# Shaping a minibinder against a bacterial RNA-binding protein

A glutamine on one of the target's strands sits amid the starting interface, meeting the binder through both aromatic packing and hydrogen bonds. The target is an RNA-binding protein from Eubacteriales, possibly a single domain of it, and the binder has 94 residues.

Target: MVIYEQGGLVKSLSGHDKNEIFVILREEGEYLYLADGKTRTSDKPKRKNKKHVQIIHVKKEELNQKLVQGLPVTDVEIKTFIRHFKREN

Starting binder: MKKKLSEEELDKLVDAAVDFLIEAYGEDFNYEESDASGIIFAYLEKNYEEERGVDIDLGEYDDPEDFDEEELAAYKYIDEYHEEMIELVLEKLN

Backbone model:
């Protein structure tokens, strides 16, 4: 099982974005490309080292399928997923 | 210059990381190295900051070649203990 799955959630552990939640758009070596659909849009993701995030082990299957296939995801989809997670947790 | 962690200091950091992970995932979770890696890095960084009396945030810089001398020293210190702490944390959780 891939630990840093596209469409999964992480929480930032450091930096000025500490405690913010992001969707993983993709993984590249030791780094993740993260978006929240707000200040870090799908077009301008944040690059962050895996050592500075905490995995939440929640994945949106619809986002995962799109990202794996190279299909575009919208900022609304990203924002909605994060908002839904925060309301339930 | 940061001295080597004592066994007591290391044990305290390990226990703190274990507590964090149990709060995050619960006792009946199957923990892997990736689950522990980030919080262990953060706790080692904080330990370095407190002993050296500095304020660093390695997470603002994703590339070590951008570190100044203090940040690089912190990174090397963390790297020395990071793998050992992961092993100790996972032993207590699993």

All structures here are predictions, and each outcome reflects a computed assessment of the interface rather than a measurement. Every round makes substitutions in the current lead, the best binder so far, and is judged against it.

## The binder's second helix and flanking loops

Round 1: what does changing serine 34 to alanine in helix 2 do?

Result: Predicted binding is improved, and this becomes the current lead. Both side chains pack against the target's Tyr4, so a methyl group probably suits that ring better than a hydroxyl that needs a polar partner.

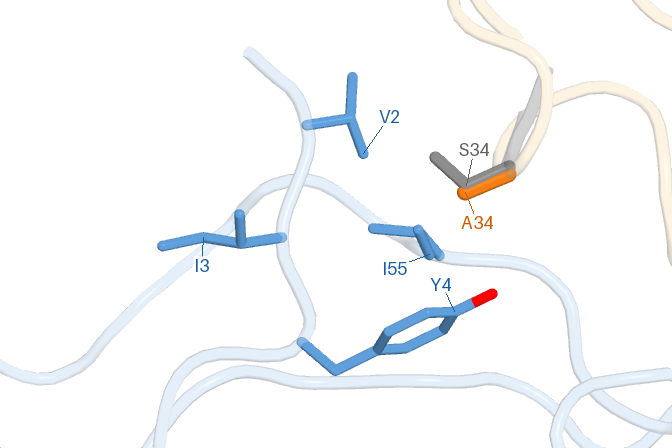
Serine 34 to alanine near target Ile3 and Tyr4, with the old side chain gray, the new one orange and the target's residues blue. Each close-up shows one of several predicted models, with close polar atoms joined by dashes; the description keeps to bonds found in a majority of the models.

Round 2: what about glycine 38 to valine in helix 2, with glutamate 60 to threonine in a loop?

Result: The variant scores far below the current lead, with no reliable binding arrangement. Gly38 grazes the target's Leu13, Lys51 and Val53, while Glu60 hydrogen-bonds to its His16. Crowding at the first site or lost bonds at the second could be responsible.

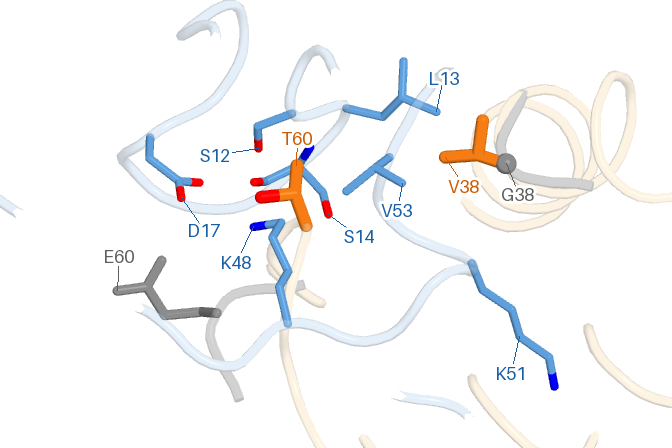
Glycine 38 to valine and glutamate 60 to threonine, overlaid on the earlier pose near target Leu13, Ser14 and Val53.

Round 3: how do two loop substitutions, phenylalanine 29 to glutamine and aspartate 62 to tyrosine, fare?

Result: Predicted binding is sharply reduced, and the binder's placement becomes uncertain. Phe29 rests against the target's His57, and Asp62 bonds through its backbone to target Tyr31. Losing the ring contact may matter, as may a bulkier residue 62.

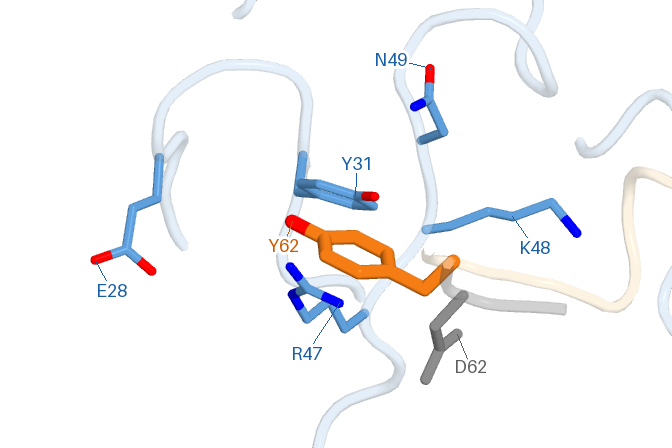
Aspartate 62 to tyrosine, overlaid on the earlier pose near target Tyr31 and Arg47.

## Around the target's Gln54 and Lys51

Round 4: what follows from tyrosine 25 to arginine in helix 1, plus glutamate 32 to lysine in the next loop?

Result: This is a much poorer predicted binder, lacking a dependable pose. In the current lead, Tyr25 hydrogen-bonds to the target's Gln54 and Ile55 backbone and packs on its His57, while Glu32 only brushes target Met1. Arginine probably cannot reproduce that combination of ring and hydroxyl.

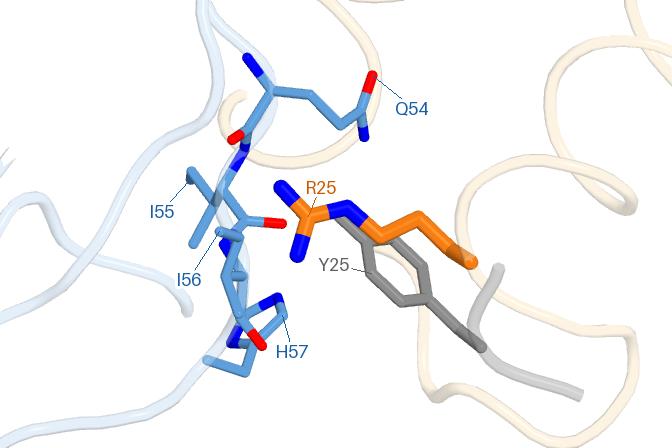
Tyrosine 25 to arginine, overlaid on the earlier pose near target Gln54, Ile55 and His57.

Round 5: and tyrosine 25 to proline, with leucine 58 to methionine in a loop?

Result: It scores far below the current lead, and no clear complex emerges. Proline removes Tyr25's hydrogen bonds and may distort the helix. Leu58 has only glancing contact with the target's His52, but its share is unknown.

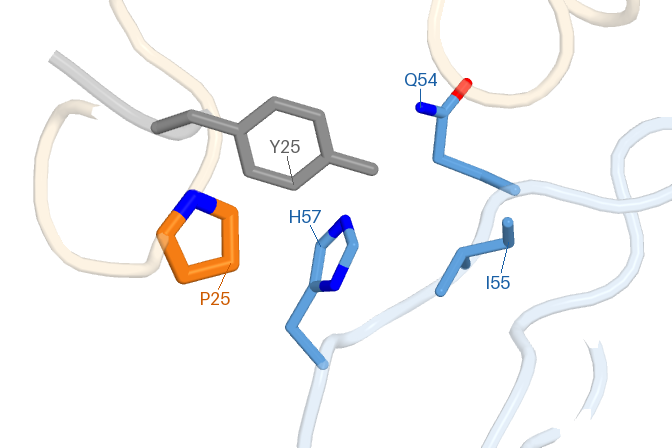
Tyrosine 25 to proline, overlaid on the earlier pose near target Gln54 and His57.

Round 6: what happens with glycine 38 to lysine and phenylalanine 41 to arginine, both in helix 2?

Result: Predicted binding is greatly reduced, leaving no trustworthy pose. Phe41 normally lies against the target's Lys51 and His52. Two long, positive side chains near that lysine plausibly bring both crowding and repulsion.

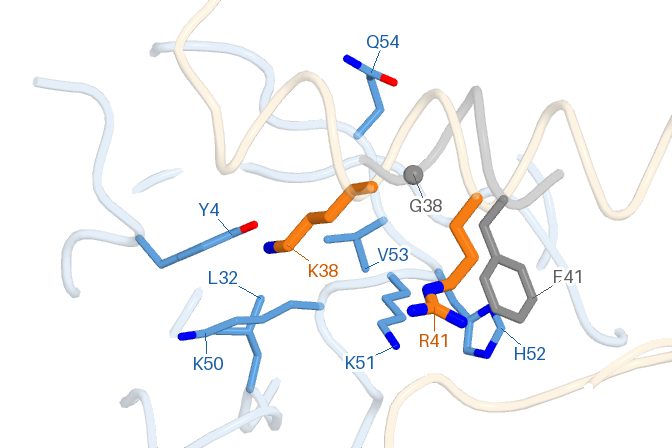
Glycine 38 to lysine and phenylalanine 41 to arginine, overlaid on the earlier pose near target Lys51 and His52.

Round 7: how about tyrosine 25 to valine, with aspartate 35 to tyrosine in helix 2?

Result: The pair makes a far poorer predicted binder that cannot be placed confidently. Asp35 hydrogen-bonds to the target's His57 and, through its backbone, to Gln54. Tyr25 engages the same residues, so the patch likely loses support from both sides.

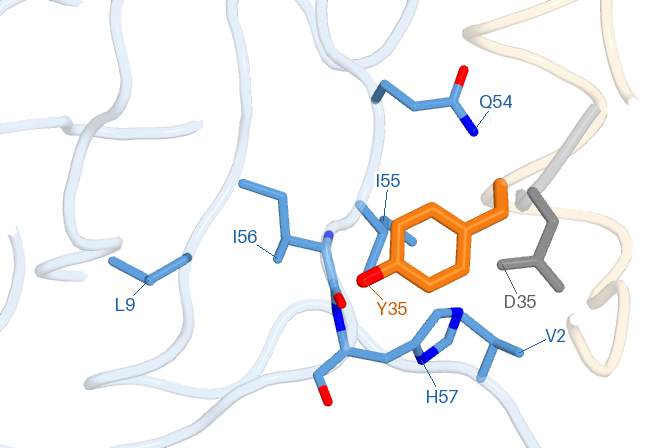
Aspartate 35 to tyrosine, overlaid on the earlier pose near target Gln54 and His57.

Round 8: what comes of glutamate 32 to valine with phenylalanine 41 to leucine?

Result: The variant scores far below the current lead, with its docking unresolved. Leucine is hydrophobic but offers the target's Lys51 and His52 no flat ring. That seems the likelier cause, given Glu32's faint contact, though neither substitution is tested alone.

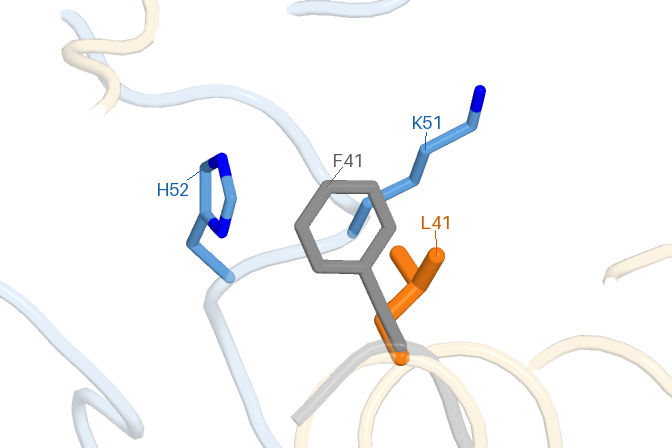
Phenylalanine 41 to leucine, overlaid on the earlier pose near target Lys51 and His52.

## The target's N-terminus, strands and Lys51 loop

Round 9: what do glutamate 32 to glutamine and, in helix 3, aspartate 79 to glutamate do together?

Result: This is a better predicted binder, and both substitutions carry forward. Two marginal contacts firm up: Gln32 packs on the target's Met1 and bonds to its backbone, while Glu79 forms a salt bridge with target Lys51. An amide can donate a hydrogen bond and glutamate outreaches aspartate, so either may contribute.

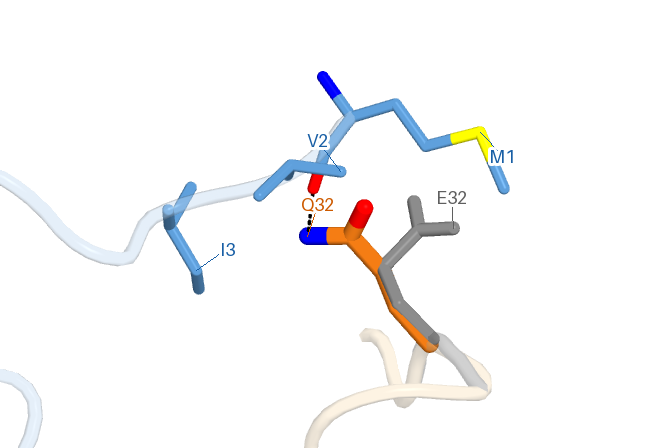
Glutamate 32 to glutamine near target Met1 and Ile3.

Round 10: what about tyrosine 25 to isoleucine with aspartate 62 to asparagine?

Result: Predicted binding is reduced. Ile25 packs on the target's Gln54 but gives up tyrosine's contacts with Ile55 and His57, and binder Ile39 replaces Phe20 against Gln54. Asn62 keeps its backbone bond to target Tyr31, adds packing there and bonds to the Arg47 backbone. The losses at position 25 appear to outweigh these gains.

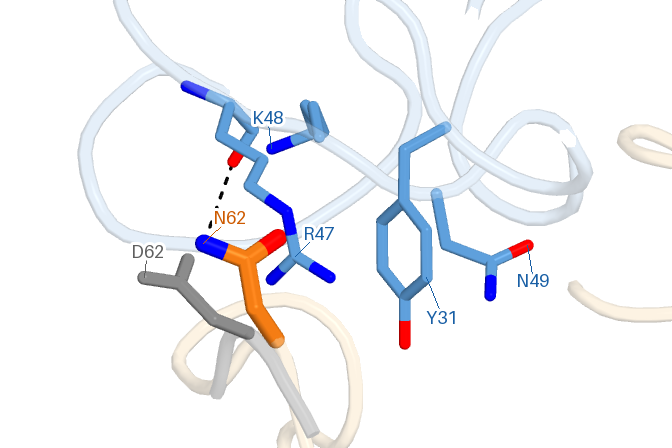
Aspartate 62 to asparagine near target Tyr31 and Arg47.

Round 11: how do glycine 38 to alanine and glutamate 79 to phenylalanine fare?

Result: They score far below the current lead, without a credible pose. Phenylalanine cannot keep the salt bridge to the target's Lys51. Even a methyl group may be too much at position 38, although the pairing leaves that unproven.

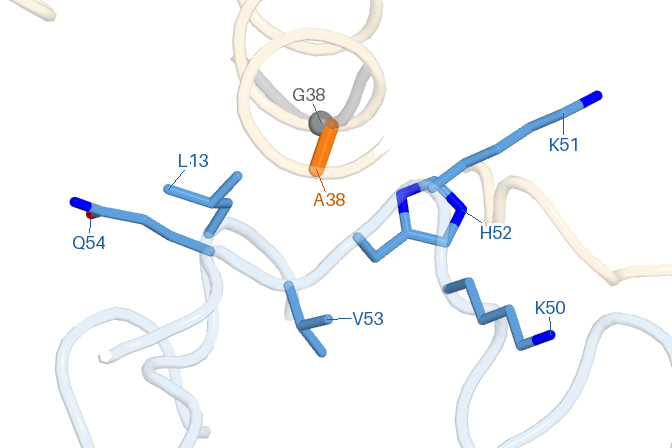
Glycine 38 to alanine, overlaid on the earlier pose near target Leu13, Lys51 and Val53.

Round 12: what does phenylalanine 41 to tyrosine do alone?

Result: Predicted binding is essentially unchanged, and the current lead stays. Tyrosine packs on the target's Lys51 and His52 just as phenylalanine does, suggesting that the ring does the work and the hydroxyl adds little.

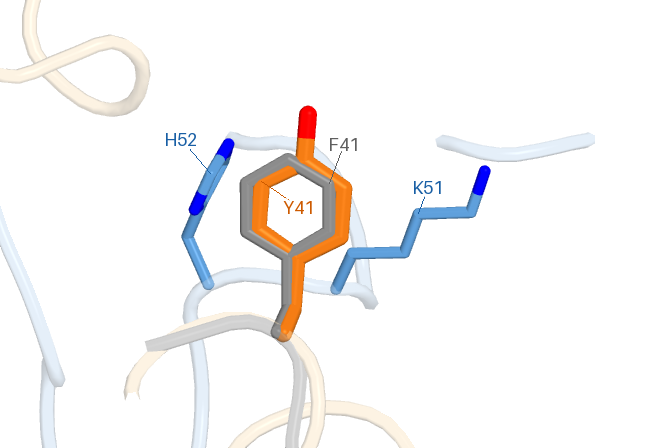
Phenylalanine 41 to tyrosine near target Lys51 and His52.

## Around the target's His16 and His52

Round 13: what follows from phenylalanine 20 to lysine in helix 1, with aspartate 57 to phenylalanine in a loop?

Result: This is a poorer predicted binder. Lys20 abandons the packing on target Gln54, and Phe57 trades a hydrogen bond to the target's Gly15 backbone for packing on Gly15 and His16. New bonds from binder Glu45 to target Ser14, and from binder Gly59 to Ser14 and Lys48, apparently do not compensate.

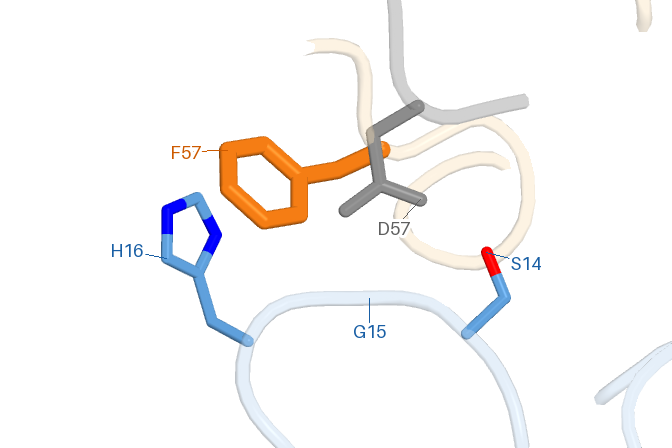
Aspartate 57 to phenylalanine near target Gly15 and His16.

Round 14: and glycine 59 to aspartate with glutamate 60 to aspartate, in the same loop?

Result: Predicted binding is strongly reduced, with no settled pose. Gly59 skims the target's Ser14, Gly15, Lys48 and His52, where a side chain may not fit. A shorter acid at position 60 may also fall short of target His16.

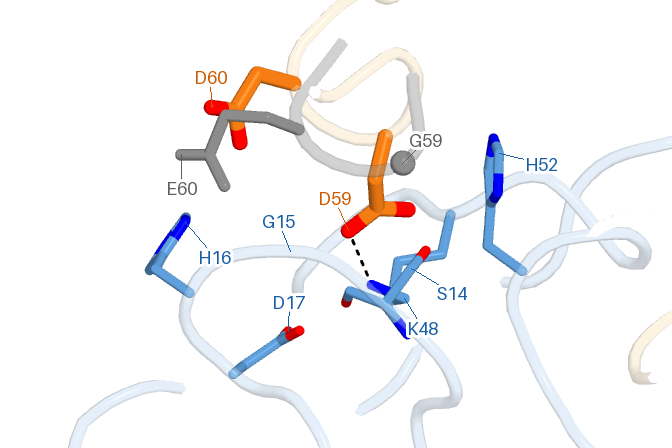
Glycine 59 to aspartate and glutamate 60 to aspartate near target Ser14, His16 and Lys48.

Round 15: what happens with phenylalanine 41 to aspartate and, in helix 3, tyrosine 75 to aspartate?

Result: The variant scores far below the current lead, and its position is unclear. Both original rings lie by the target's Lys51, Tyr75 only marginally. Opposite charge seems a poor replacement for packing along the lysine's hydrocarbon stem.

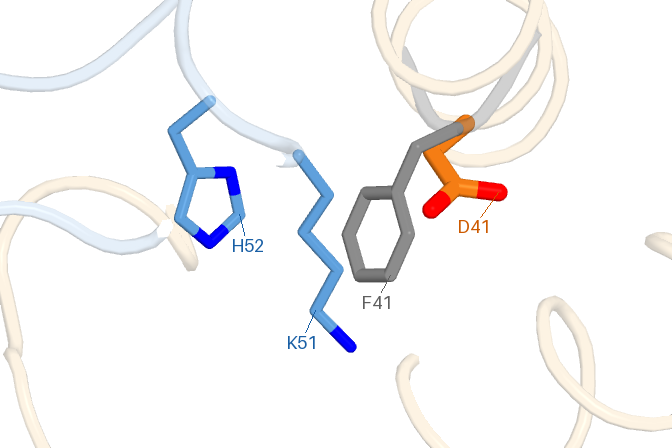
Phenylalanine 41 to aspartate near target Lys51 and His52.

Round 16: what does leucine 58 to asparagine do alone?

Result: Predicted binding is reduced. Either residue only brushes the target's His52, but binder Asp57 loses its bond to target Gly15. Binder Gln32 gains contact with target Ile3, and Glu60 a salt bridge to target Lys46. Leucine may therefore help hold its loop in shape.

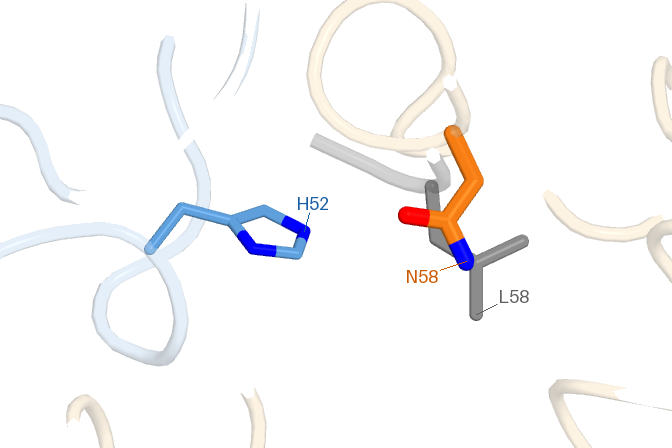
Leucine 58 to asparagine near target His52.

## The binder's second and third helices

Round 17: how about lysine 76 to asparagine and methionine 85 to valine, both in helix 3?

Result: The pair scores above the current lead and replaces it. Neither position touches the target consistently, before or after, so the contacts do not explain the gain.

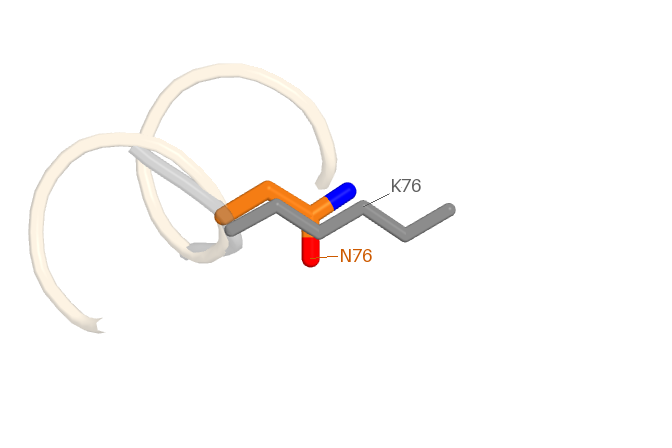
Lysine 76 to asparagine, with no target residue close enough to draw.

Round 18: what comes of serine 37 to isoleucine and alanine 42 to phenylalanine in helix 2?

Result: Predicted binding is improved, and both are kept. Ile37 packs on the target's Lys51, which serine only grazes, and binder Tyr75 gains a hydrogen bond to that lysine. Phe42 just reaches target Leu13 and Lys18, where alanine has no lasting contact. Fuller enclosure of Lys51 is a plausible reason, though the two substitutions are not separated.

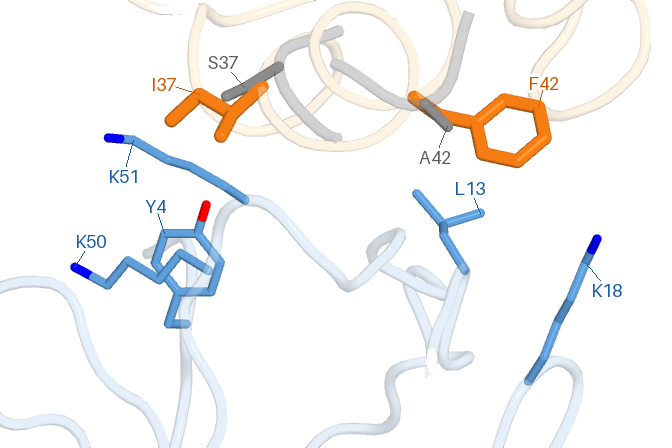
Serine 37 to isoleucine and alanine 42 to phenylalanine near target Leu13, Lys18 and Lys51.

## The whole interface

The round 18 design is the best overall, a far better predicted binder than the start, with a confidently modelled interface. It carries Gln32, Ala34, Ile37, Phe42, Asn76, Glu79 and Val85.

Final binder: MKKKLSEEELDKLVDAAVDFLIEAYGEDFNYQEADAIGIIFFYLEKNYEEERGVDIDLGEYDDPEDFDEEELAAYNYIEEYHEEVIELVLEKLN

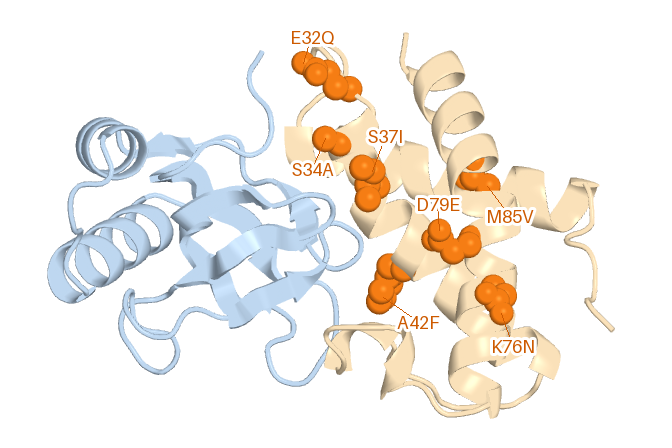
The final complex, with the target pale blue, the binder pale orange and side chains that differ from the start as orange spheres.

The predictions favor surrounding the target's Lys51 with hydrophobic Ile37, an aromatic ring at binder position 41, a hydrogen bond from Tyr75 and a long acid at 79. Along target Gln54 to His57, they favor the rings of binder Phe20, Tyr25 and Phe29, with Tyr25 and Asp35 supplying hydrogen bonds. Target Tyr4 is best met by a small nonpolar residue at binder position 34. Binder Asp57 and Glu60 bond to target Gly15 and His16, with Leu58 apparently supporting their loop, while binder Asp62 and Asp63 engage the patch at target Tyr31 and Arg47.

The predictions argue against replacing binder Tyr25, removing the ring at 41, putting asparagine at 58, or adding side chains at Gly38 and Gly59. Except at position 58, these warnings rest on paired substitutions, so the blame on any one residue remains an inference.